# Tuning a minibinder against the kinase RsbW

The starting design is an 87-residue minibinder that sits on the serine-protein kinase RsbW from the PVC group of bacteria, or possibly on one domain of it. Nothing here is measured: the structures and every change in binding are computed predictions.

Target sequence: MTTWKEADSVRFRIPGESRFLFLVRTVVTALARAAQLAEDEVDKIEIAVDEACTNVLDHAYRKTHPKPPIDLEIRVSDSQFIVDVIDRGSPFDFKAYVPPRFPDHWMEGQTRGVGLYLIKQCMDEISYDALPDKANRLRLIKNLSSRKRPVEAGAPLGAR

Starting binder: SLEVEVSGNNSGMSAFAKALVLFVLMLGDPNIGGLSEEEIRERLREVLDDPEVRREFKRFYKRFKRKYGDDILDDYDDFFDDLFDDD

Predicted complex (target, then binder):
Amino acid sequence: MTTWKEADSVRFRIPGESRFLFLVRTVVTALARAAQLAEDEVDKIEIAVDEACTNVLDHAYRKTHPKPPIDLEIRVSDSQFIVDVIDRGSPFDFKAYVPPRFPDHWMEGQTRGVGLYLIKQCMDEISYDALPDKANRLRLIKNLSSRKRPVEAGAPLGAR
Amino acid sequence: SLEVEVSGNNSGMSAFAKALVLFVLMLGDPNIGGLSEEEIRERLREVLDDPEVRREFKRFYKRFKRKYGDDILDDYDDFFDDLFDDD
Repeated sequence: MTTWKEADSVRFRIPGESRFLFLVRTVVTALARAAQLAEDEVDKIEIAVDEACTNVLDHAYRKTHPKPPIDLEIRVSDSQFIVDVIDRGSPFDFKAYVPPRFPDHWMEGQTRGVGLYLIKQCMDEISYDALPDKANRLRLIKNLSSRKRPVEAGAPLGAR
Repeated sequence: SLEVEVSGNNSGMSAFAKALVLFVLMLGDPNIGGLSEEEIRERLREVLDDPEVRREFKRFYKRFKRKYGDDILDDYDDFFDDLFDDD
């Protein structure tokens, strides 16, 4: 019997190389489907996790060679699908973050912060915390209640 | 050296995650994990021995083939067909 929604967390560690992002996407999306998330929510999780790992490689580990590993922890409860992305690089000032104004910021070559904005649009909750041993955790949360599809055709936007 | 590892309780979720990692390593470069292709095949048989894990992996396998095309898995179809037929 599948009891995956509540029992355990799964942790895996990948080398800090972009070629391993395919493995991350494959594992995370397969676990999200096993948790019964709808395809559009699985796609959003894939985008958010891929962007989170890319931010680690390109920013947190920008000046570190060889790049340290990225740790991922996935927990499924009755109510939430949670992905933690853990790095040991330079911390991001999450509280000072100001969302960019599209497209003006891109035209001026200011693409910083676009990834975090995208993550916020994909997930139901995010948080960023310092951990022991100079680790940083970006926590991505998708509510399992968002698996439900609108069943009534023609419902107005915002009526939900 | 490069390491990819999965840890967790011995639940269906951790076994499924191990199967997914083994599968992706087999497709890419089995030697990255320090395992031969033969060792990966053996470990896949072990983690997929649980029928619930095997059923979920079979769903993943069919979806993977549809998304990335049948050609990527041609060398492995006999192996997985044998695994799935024991279900």

Near the binder's N-terminus, a short strand lies beside a target strand, with backbone hydrogen bonds from binder Glu5 and Ser7 to target Arg13 and Arg11. The binder's first helix presents Met13, Phe16, Ala17, Leu20, Val21, Val24 and Leu25 to a largely hydrophobic surface that includes target Val10, Leu23, Val27, Ala30 and Leu31. Its third helix adds Phe60 against target Thr26 and Ala30, and Phe64 and Tyr68 against target Phe22.

Each step makes substitutions in the best binder so far, called the parent, and is judged against it.

## 1. V6I

Val6, in the binder's strand, only grazes target Val10, Arg11 and Phe12. The predicted outcome of V6I is a complex about as stable as before, so the parent stays.

Ile6 rests against target Val10, while binder Met13 loses target Ile74 and binder Glu52 loses target Met1. Valine and isoleucine are both β-branched and suit strands, which probably makes them interchangeable here.

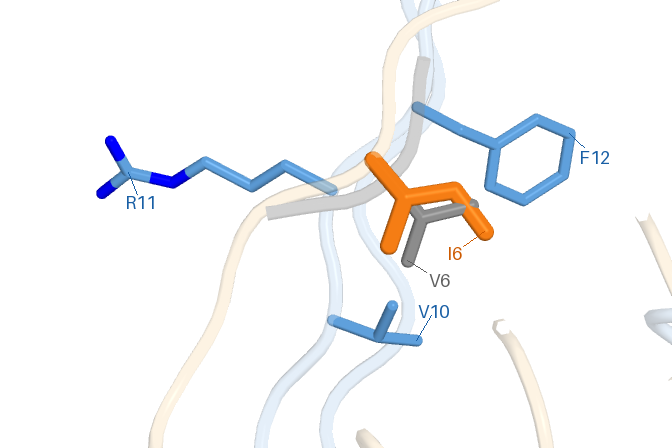
V6I beside target Val10, Arg11 and Phe12, with the old side chain gray, the new one orange and target residues blue. Throughout, dashed lines are the polar contacts of just the one model drawn; the text counts only contacts that most of the models share.

## 2. V4A/R63E

Binder Val4 lies against target Phe20. Binder Arg63, in the third helix, forms a salt bridge with target Glu39 and touches the like-charged target Arg33. The binder with V4A/R63E is a far weaker predicted hit than the parent and is dropped.

The binder shifts. Ala4 meets target Phe12, and the strand slips register, so binder Glu3 and Glu5 take over the backbone bonds to target Arg13 and Arg11. Glu63 hardly reaches target Arg33, and the salt bridge is gone. Either the smaller hydrophobic side chain or the reversed charge could be responsible.

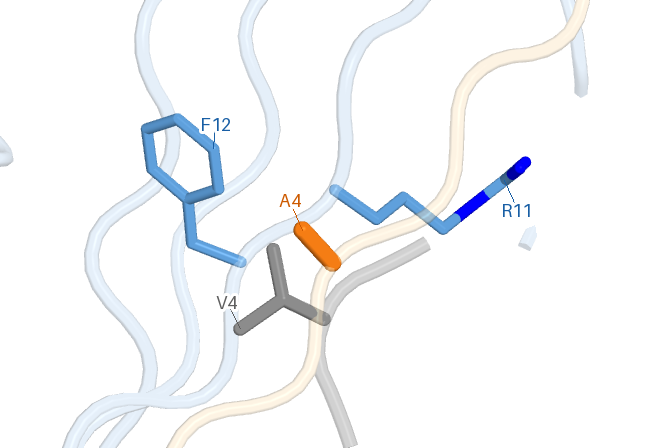
V4A with target Arg11 and Phe12, the old binder laid onto the new pose.

## 3. L2F/M13P

Binder Leu2 touches target Pro15, while binder Met13 nestles among target Trp4, Ser9, Val10, Leu31, Ile74 and Val76. Adding L2F/M13P should, by prediction, make binding far weaker, and the parent stands.

The variant cannot be placed reliably on the target. Proline is the likelier culprit, since it removes a long, well-embedded side chain and lacks the backbone NH used in helical hydrogen bonds. L2F is not tested alone, however.

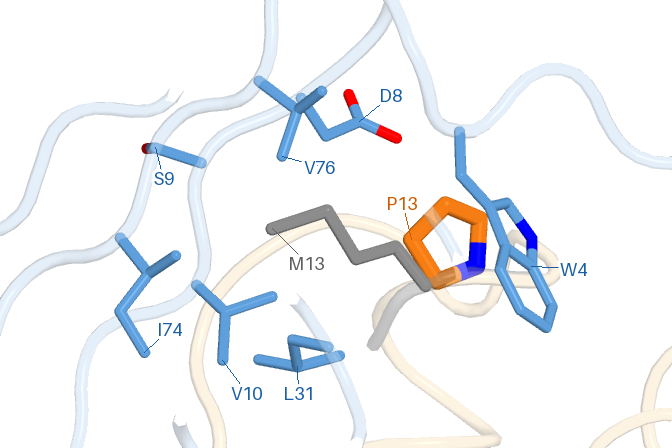
M13P laid onto the earlier pose, among target Trp4, Asp8, Ser9, Val10, Leu31, Ile74 and Val76.

## 4. S14N/A17P

In the binder's first helix, Ser14 brushes target Val10 and Ala17 sits against it. The binder is altered by S14N/A17P, and its modelled grip is greatly loosened. Neither substitution is kept.

No dependable binding arrangement emerges. A proline inside this helix probably distorts the face it presents to the target. Asparagine is also a mediocre helix former and may share the blame.

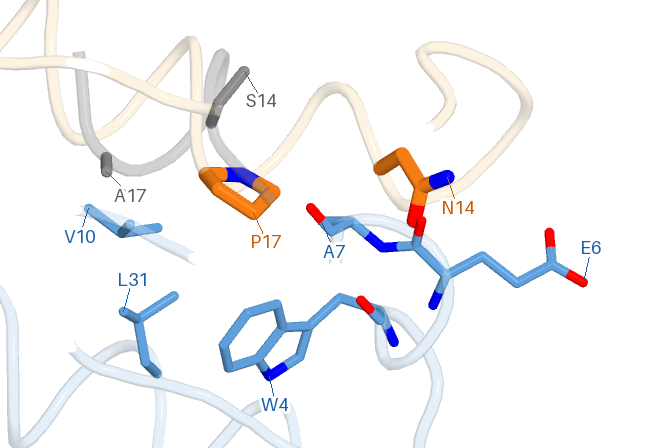
S14N/A17P with target Trp4, Glu6, Ala7, Val10 and Leu31.

## 5. V4A/E5L

Binder Val4 contacts target Phe20, and the backbone of binder Glu5 bonds to target Arg13. I'd call V4A/E5L a heavy loser for predicted binding, so the parent is retained.

Where this variant would sit is uncertain. Leucine can make the same backbone bonds as glutamate, but offers no negative charge to the target's nearby arginines. V4A is shared with step 2, which casts suspicion on shrinking Val4 without proving the case.

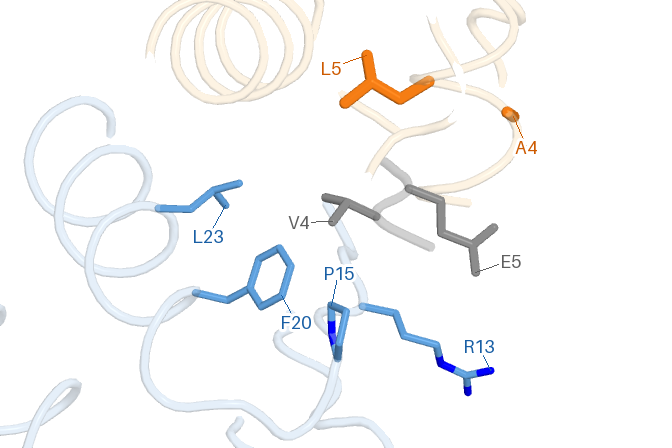
V4A/E5L laid onto the earlier pose, with target Arg13, Pro15, Phe20 and Leu23.

## 6. G12K

Gly12, early in the binder's first helix, makes only glancing contact with target Trp4. As far as predicted binding goes, G12K is beneficial, and the variant becomes the parent.

Lys12 lies against target Trp4, while binder Glu52 loses target Met1. Lysine's long aliphatic stem can cover part of an aromatic ring. Replacing flexible glycine may also steady the helix.

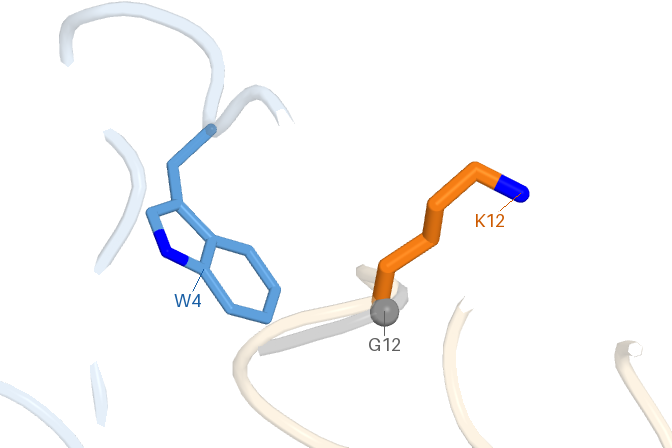
G12K beside target Trp4.

## 7. S7E/S14L

Binder Ser7 shares a backbone hydrogen bond with target Arg11, and binder Ser14 skims target Val10. The computed outcome of S7E/S14L is a more stable complex, and both substitutions are carried forward.

Glu7 keeps the backbone bond, and Leu14 still only skims target Val10. The new contacts arise at binder Glu3, which forms a salt bridge with target Arg19 and touches target Phe20. Glutamate may suit the positive charge of target Arg11, and leucine favors helices more than serine does, but the credit cannot be divided.

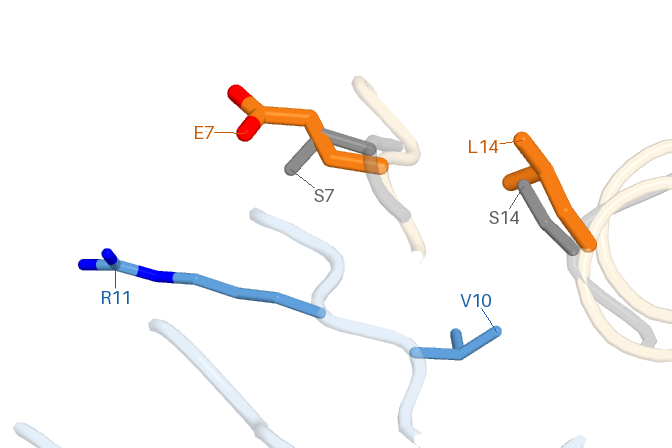
S7E/S14L with target Val10 and Arg11.

## 8. L20F/E56G

Binder Leu20 fits against target Val27 and Ala30, and binder Glu56 touches target Ala34. With L20F/E56G, the binder is predicted to be a much weaker hit, and the parent is unchanged.

The prediction settles on no trustworthy placement. A rigid phenyl ring may be too bulky for the space leucine fills, and glycine may loosen the binder's third helix. Either could suffice.

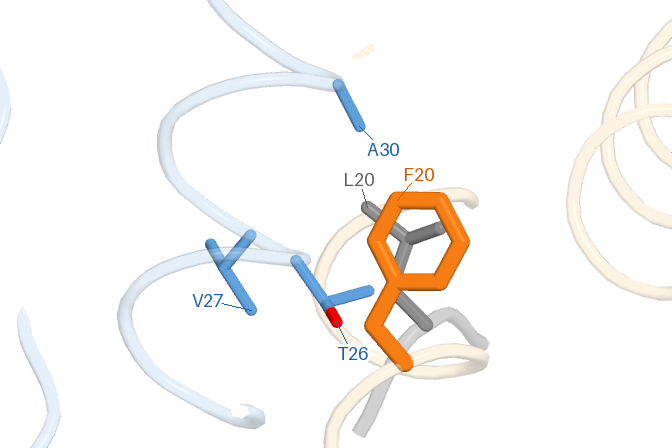
L20F with target Thr26, Val27 and Ala30.

## 9. L25G/R63L

Binder Leu25 rests on target Leu23, while binder Arg63 touches target Arg33 and pairs with target Glu39. Adding L25G/R63L is expected to weaken binding sharply, so the pair is discarded.

The modelled complex is too uncertain to read contacts from. Glycine removes a hydrophobic side chain and tends to destabilize helices, and leucine cannot form a salt bridge. As in step 2, a second substitution obscures the cost of losing Arg63.

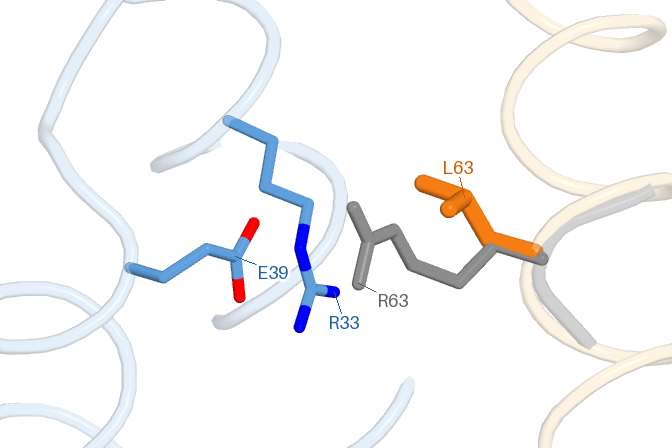
R63L laid onto the earlier pose, with target Arg33 and Glu39.

## 10. V6W

Binder Val6 lies at the fringe of target Val10, Arg11 and Phe12. V6W alters the binder, and its predicted grip is loosened. The parent stays.

Trp6 finds no lasting partner on the target. Binder Glu3 loses target Arg19 and Phe20, and binder Val4 loses target Ile14. In exchange, binder Glu5 gains a salt bridge to target Arg11 and binder Ile32 touches target Phe20. Since isoleucine is tolerated here, the much larger ring probably disturbs how the strand sits.

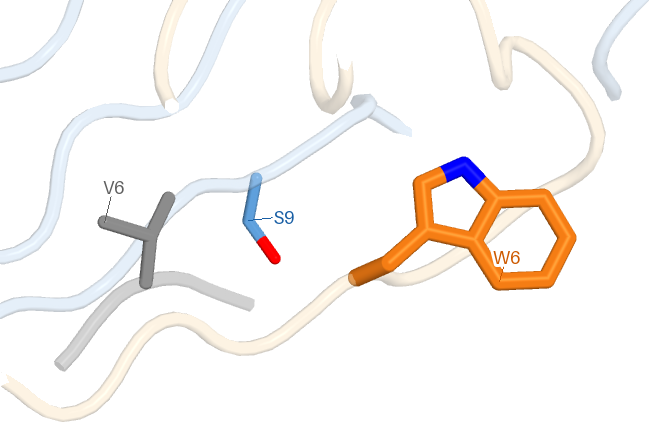
V6W with target Ser9, the old binder laid onto the new pose.

## 11. E5R/E56D

Binder Glu5 pairs through its backbone with target Arg13, and binder Glu56 meets target Ala34. On the prediction, I'd call E5R/E56D a major loser for binding, and it is set aside.

The binder moves. Arg5 now bonds to the backbone of target Val76 and lies against target Ser9 and the like-charged Arg75. Asp56 makes no consistent contact, and binder Glu3 and Val4 lose contacts too. Repulsion from target Arg11 and Arg13 may drive the strand away, though the shorter Asp56 could contribute.

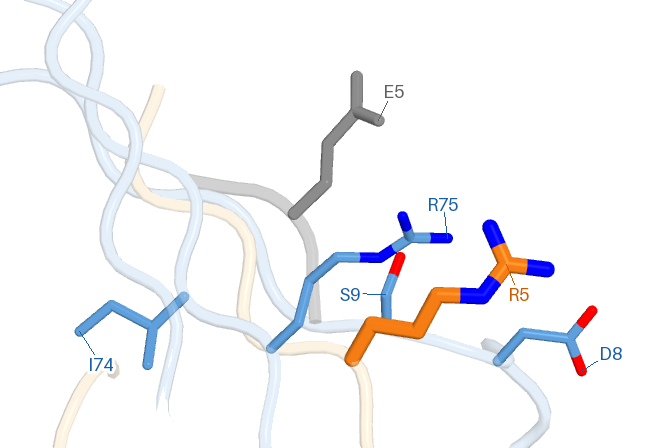
E5R with target Asp8, Ser9, Ile74 and Arg75, the old binder laid onto the new pose.

## 12. F16Y/L20P

Binder Phe16 covers target Ala30 and Leu31, and binder Leu20 meets target Val27 and Ala30. For predicted binding, F16Y/L20P is severely detrimental, and the parent is kept.

No credible docked arrangement results. Proline probably disrupts the middle of the binding helix, as well as removing leucine's contacts. Tyrosine brings a hydroxyl to a nonpolar patch, but its own effect is unknown.

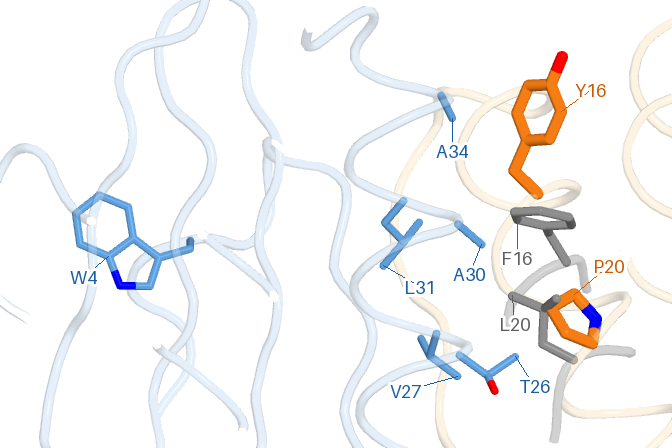
F16Y/L20P with target Trp4, Thr26, Val27, Ala30, Leu31 and Ala34.

## 13. E3P/G28M

Binder Glu3 forms a salt bridge with target Arg19 and touches target Phe20. Binder Gly28, in the first helix, has no regular contact. The outcome of E3P/G28M is predicted stabilization of the complex, giving a new parent.

Pro3 keeps the contact with target Phe20 but gives up the salt bridge, and Met28 reaches both target Arg19 and Phe20. Methionine plausibly extends the helix's hydrophobic face, while this proline sits in a loop, with no helix to break. The gain belongs to the pair.

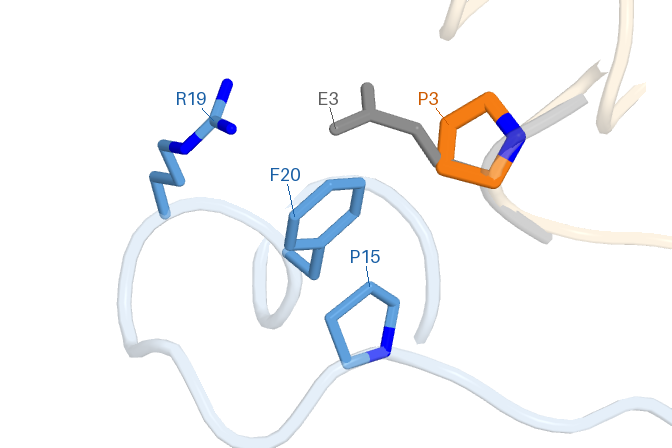
E3P with target Pro15, Arg19 and Phe20.

## 14. N10Y

Asn10, in the loop before the binder's first helix, leans on target Asp8. The binder with N10Y is a predicted hit comparable to the parent, which stays in place.

Tyr10 holds no steady contact. Binder Asn9 loses hydrogen bonds to the backbone of target Ala7 and Ser9, while binder Phe16 gains target Ala34. These changes may offset each other, or may simply matter little.

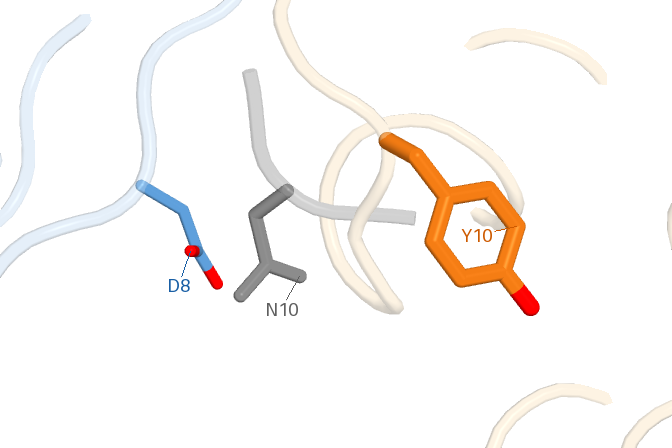
N10Y beside target Asp8.

## 15. L14M/E52A

Binder Leu14 just reaches target Val10, and binder Glu52 has no persistent contact. Adding L14M/E52A should make no real difference to predicted binding, so the parent continues.

Met14 touches target Val10 just as lightly, and Ala52 makes no lasting contact either. Both positions are peripheral and both replacements suit helices, which probably explains the tolerance.

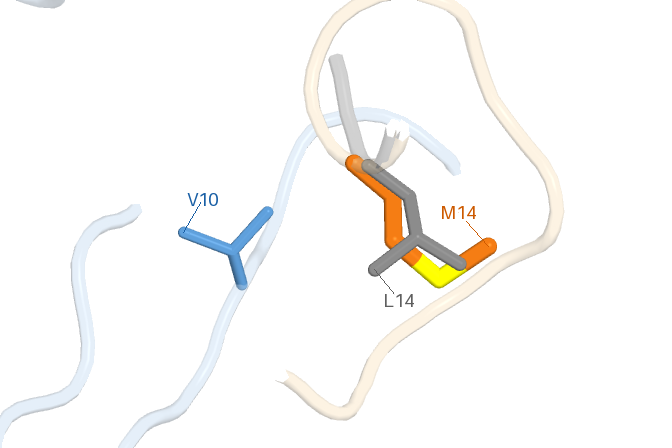
L14M beside target Val10.

## 16. V6A/K12S

In the current parent, binder Val6 sits against target Val10, while binder Lys12 no longer holds a steady contact. With V6A/K12S, the binder's computed grip is loosened, and both substitutions are rejected.

Ala6 only brushes target Arg11 and Phe12, and Ser12 grazes target Thr2 and Trp4. Binder Asn9 loses a hydrogen bond to the backbone of target Ser9. Alanine suits a strand less than valine, and serine suits a helix less than lysine, so either may be costly.

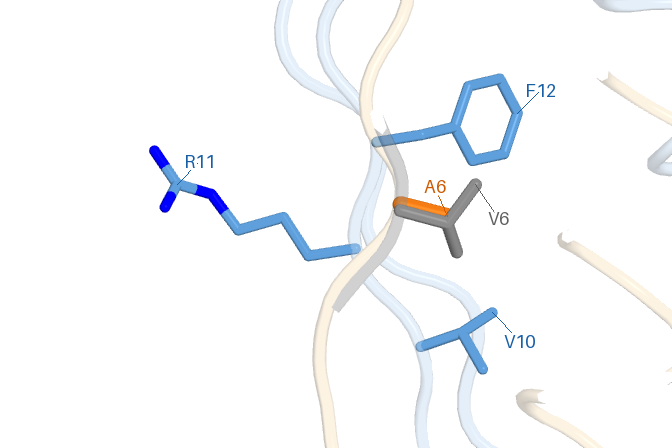
V6A with target Val10, Arg11 and Phe12.

## 17. P3I/V47I

Binder Pro3 rests on target Phe20, and Val47, in the binder's second helix, has no stable target contact. I'd call P3I/V47I neutral for predicted binding, and the parent remains.

Ile3 touches target Pro15 as well as Phe20, and Ile47 stays out of the interface. Binder Glu5 gains side contact with target Arg13, and binder Met13 and Phe16 reach target Trp4, but binder Val4 loses target Phe12. Position 3 apparently does not require proline's ring.

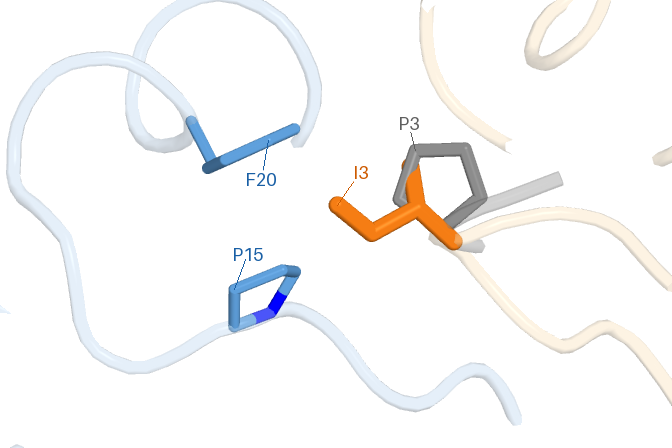
P3I with target Pro15 and Phe20.

## 18. N9F

Binder Asn9 hydrogen-bonds to the backbone of target Ala7 and Ser9 and lies against target Asp8. As far as modelled binding goes, N9F is neutral, and it is not adopted.

Phe9 makes only faint contact with target Ser9, while binder Met13 gains target Trp4 and binder Phe16 gains target Ala34. As step 14 also suggests, this loop's hydrogen bonds seem dispensable, perhaps because water can replace them.

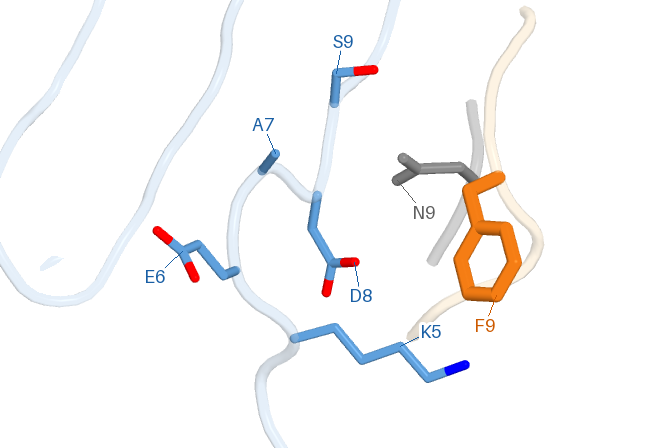
N9F with target Lys5, Glu6, Ala7, Asp8 and Ser9.

## What this target wants from a binder

The best design is the one from step 13, carrying E3P/S7E/G12K/S14L/G28M. Its predicted binding is far better than the starting design's, and its interface is modelled with confidence.

Final binder: SLPVEVEGNNSKMLAFAKALVLFVLMLMDPNIGGLSEEEIRERLREVLDDPEVRREFKRFYKRFKRKYGDDILDDYDDFFDDLFDDD

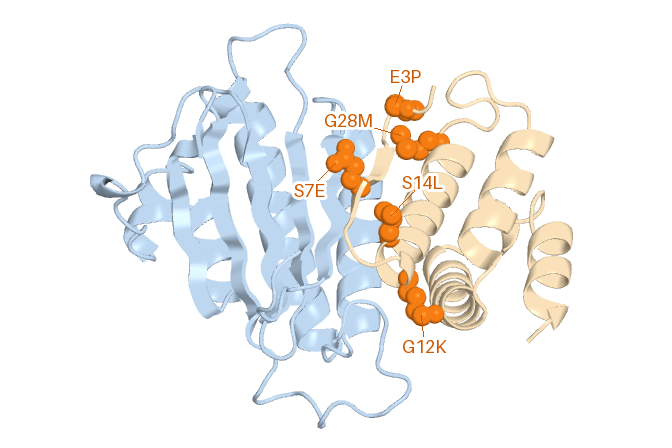
The whole final complex, with the target pale blue, the binder pale orange and side chains that differ from the start as orange spheres.

The predictions favor an unbroken binder helix with a hydrophobic face. Met13 reaches in among target Val10, Leu31 and Ile74, and small Ala17 adjoins target Val10. Binder Phe16 and Leu20 cover target Val27, Ala30 and Leu31. Binder Val21, Val24 and Leu25 gather around target Leu23, and Met28 extends the face to target Arg19 and Phe20. Helix-friendly residues appear preferable at binder positions 12 and 14, although only G12K shows a gain by itself.

At the binder's N-terminus, the favored arrangement has proline or isoleucine at position 3 against target Phe20, and Val4 among target Phe12, Ile14, Phe20 and Leu23. It keeps glutamate at position 5, a medium β-branched residue at 6 and a backbone bond from 7 to target Arg11. From the third helix, aromatic Phe60 covers target Thr26 and Ala30, and Phe64 and Tyr68 meet target Phe22, though none of these is varied. Binder Glu56 touches target Ala34, and binder Arg63 pairs with target Glu39.

The predictions disfavor tryptophan at binder position 6. They also warn against proline within the first helix, glycine in place of helical contact residues, shrinking Val4, and replacing Glu5, Leu20, Glu56 or Arg63, though all of these warnings rest on paired substitutions. Aromatic residues at binder positions 9 and 10 are tolerated but bring no predicted gain.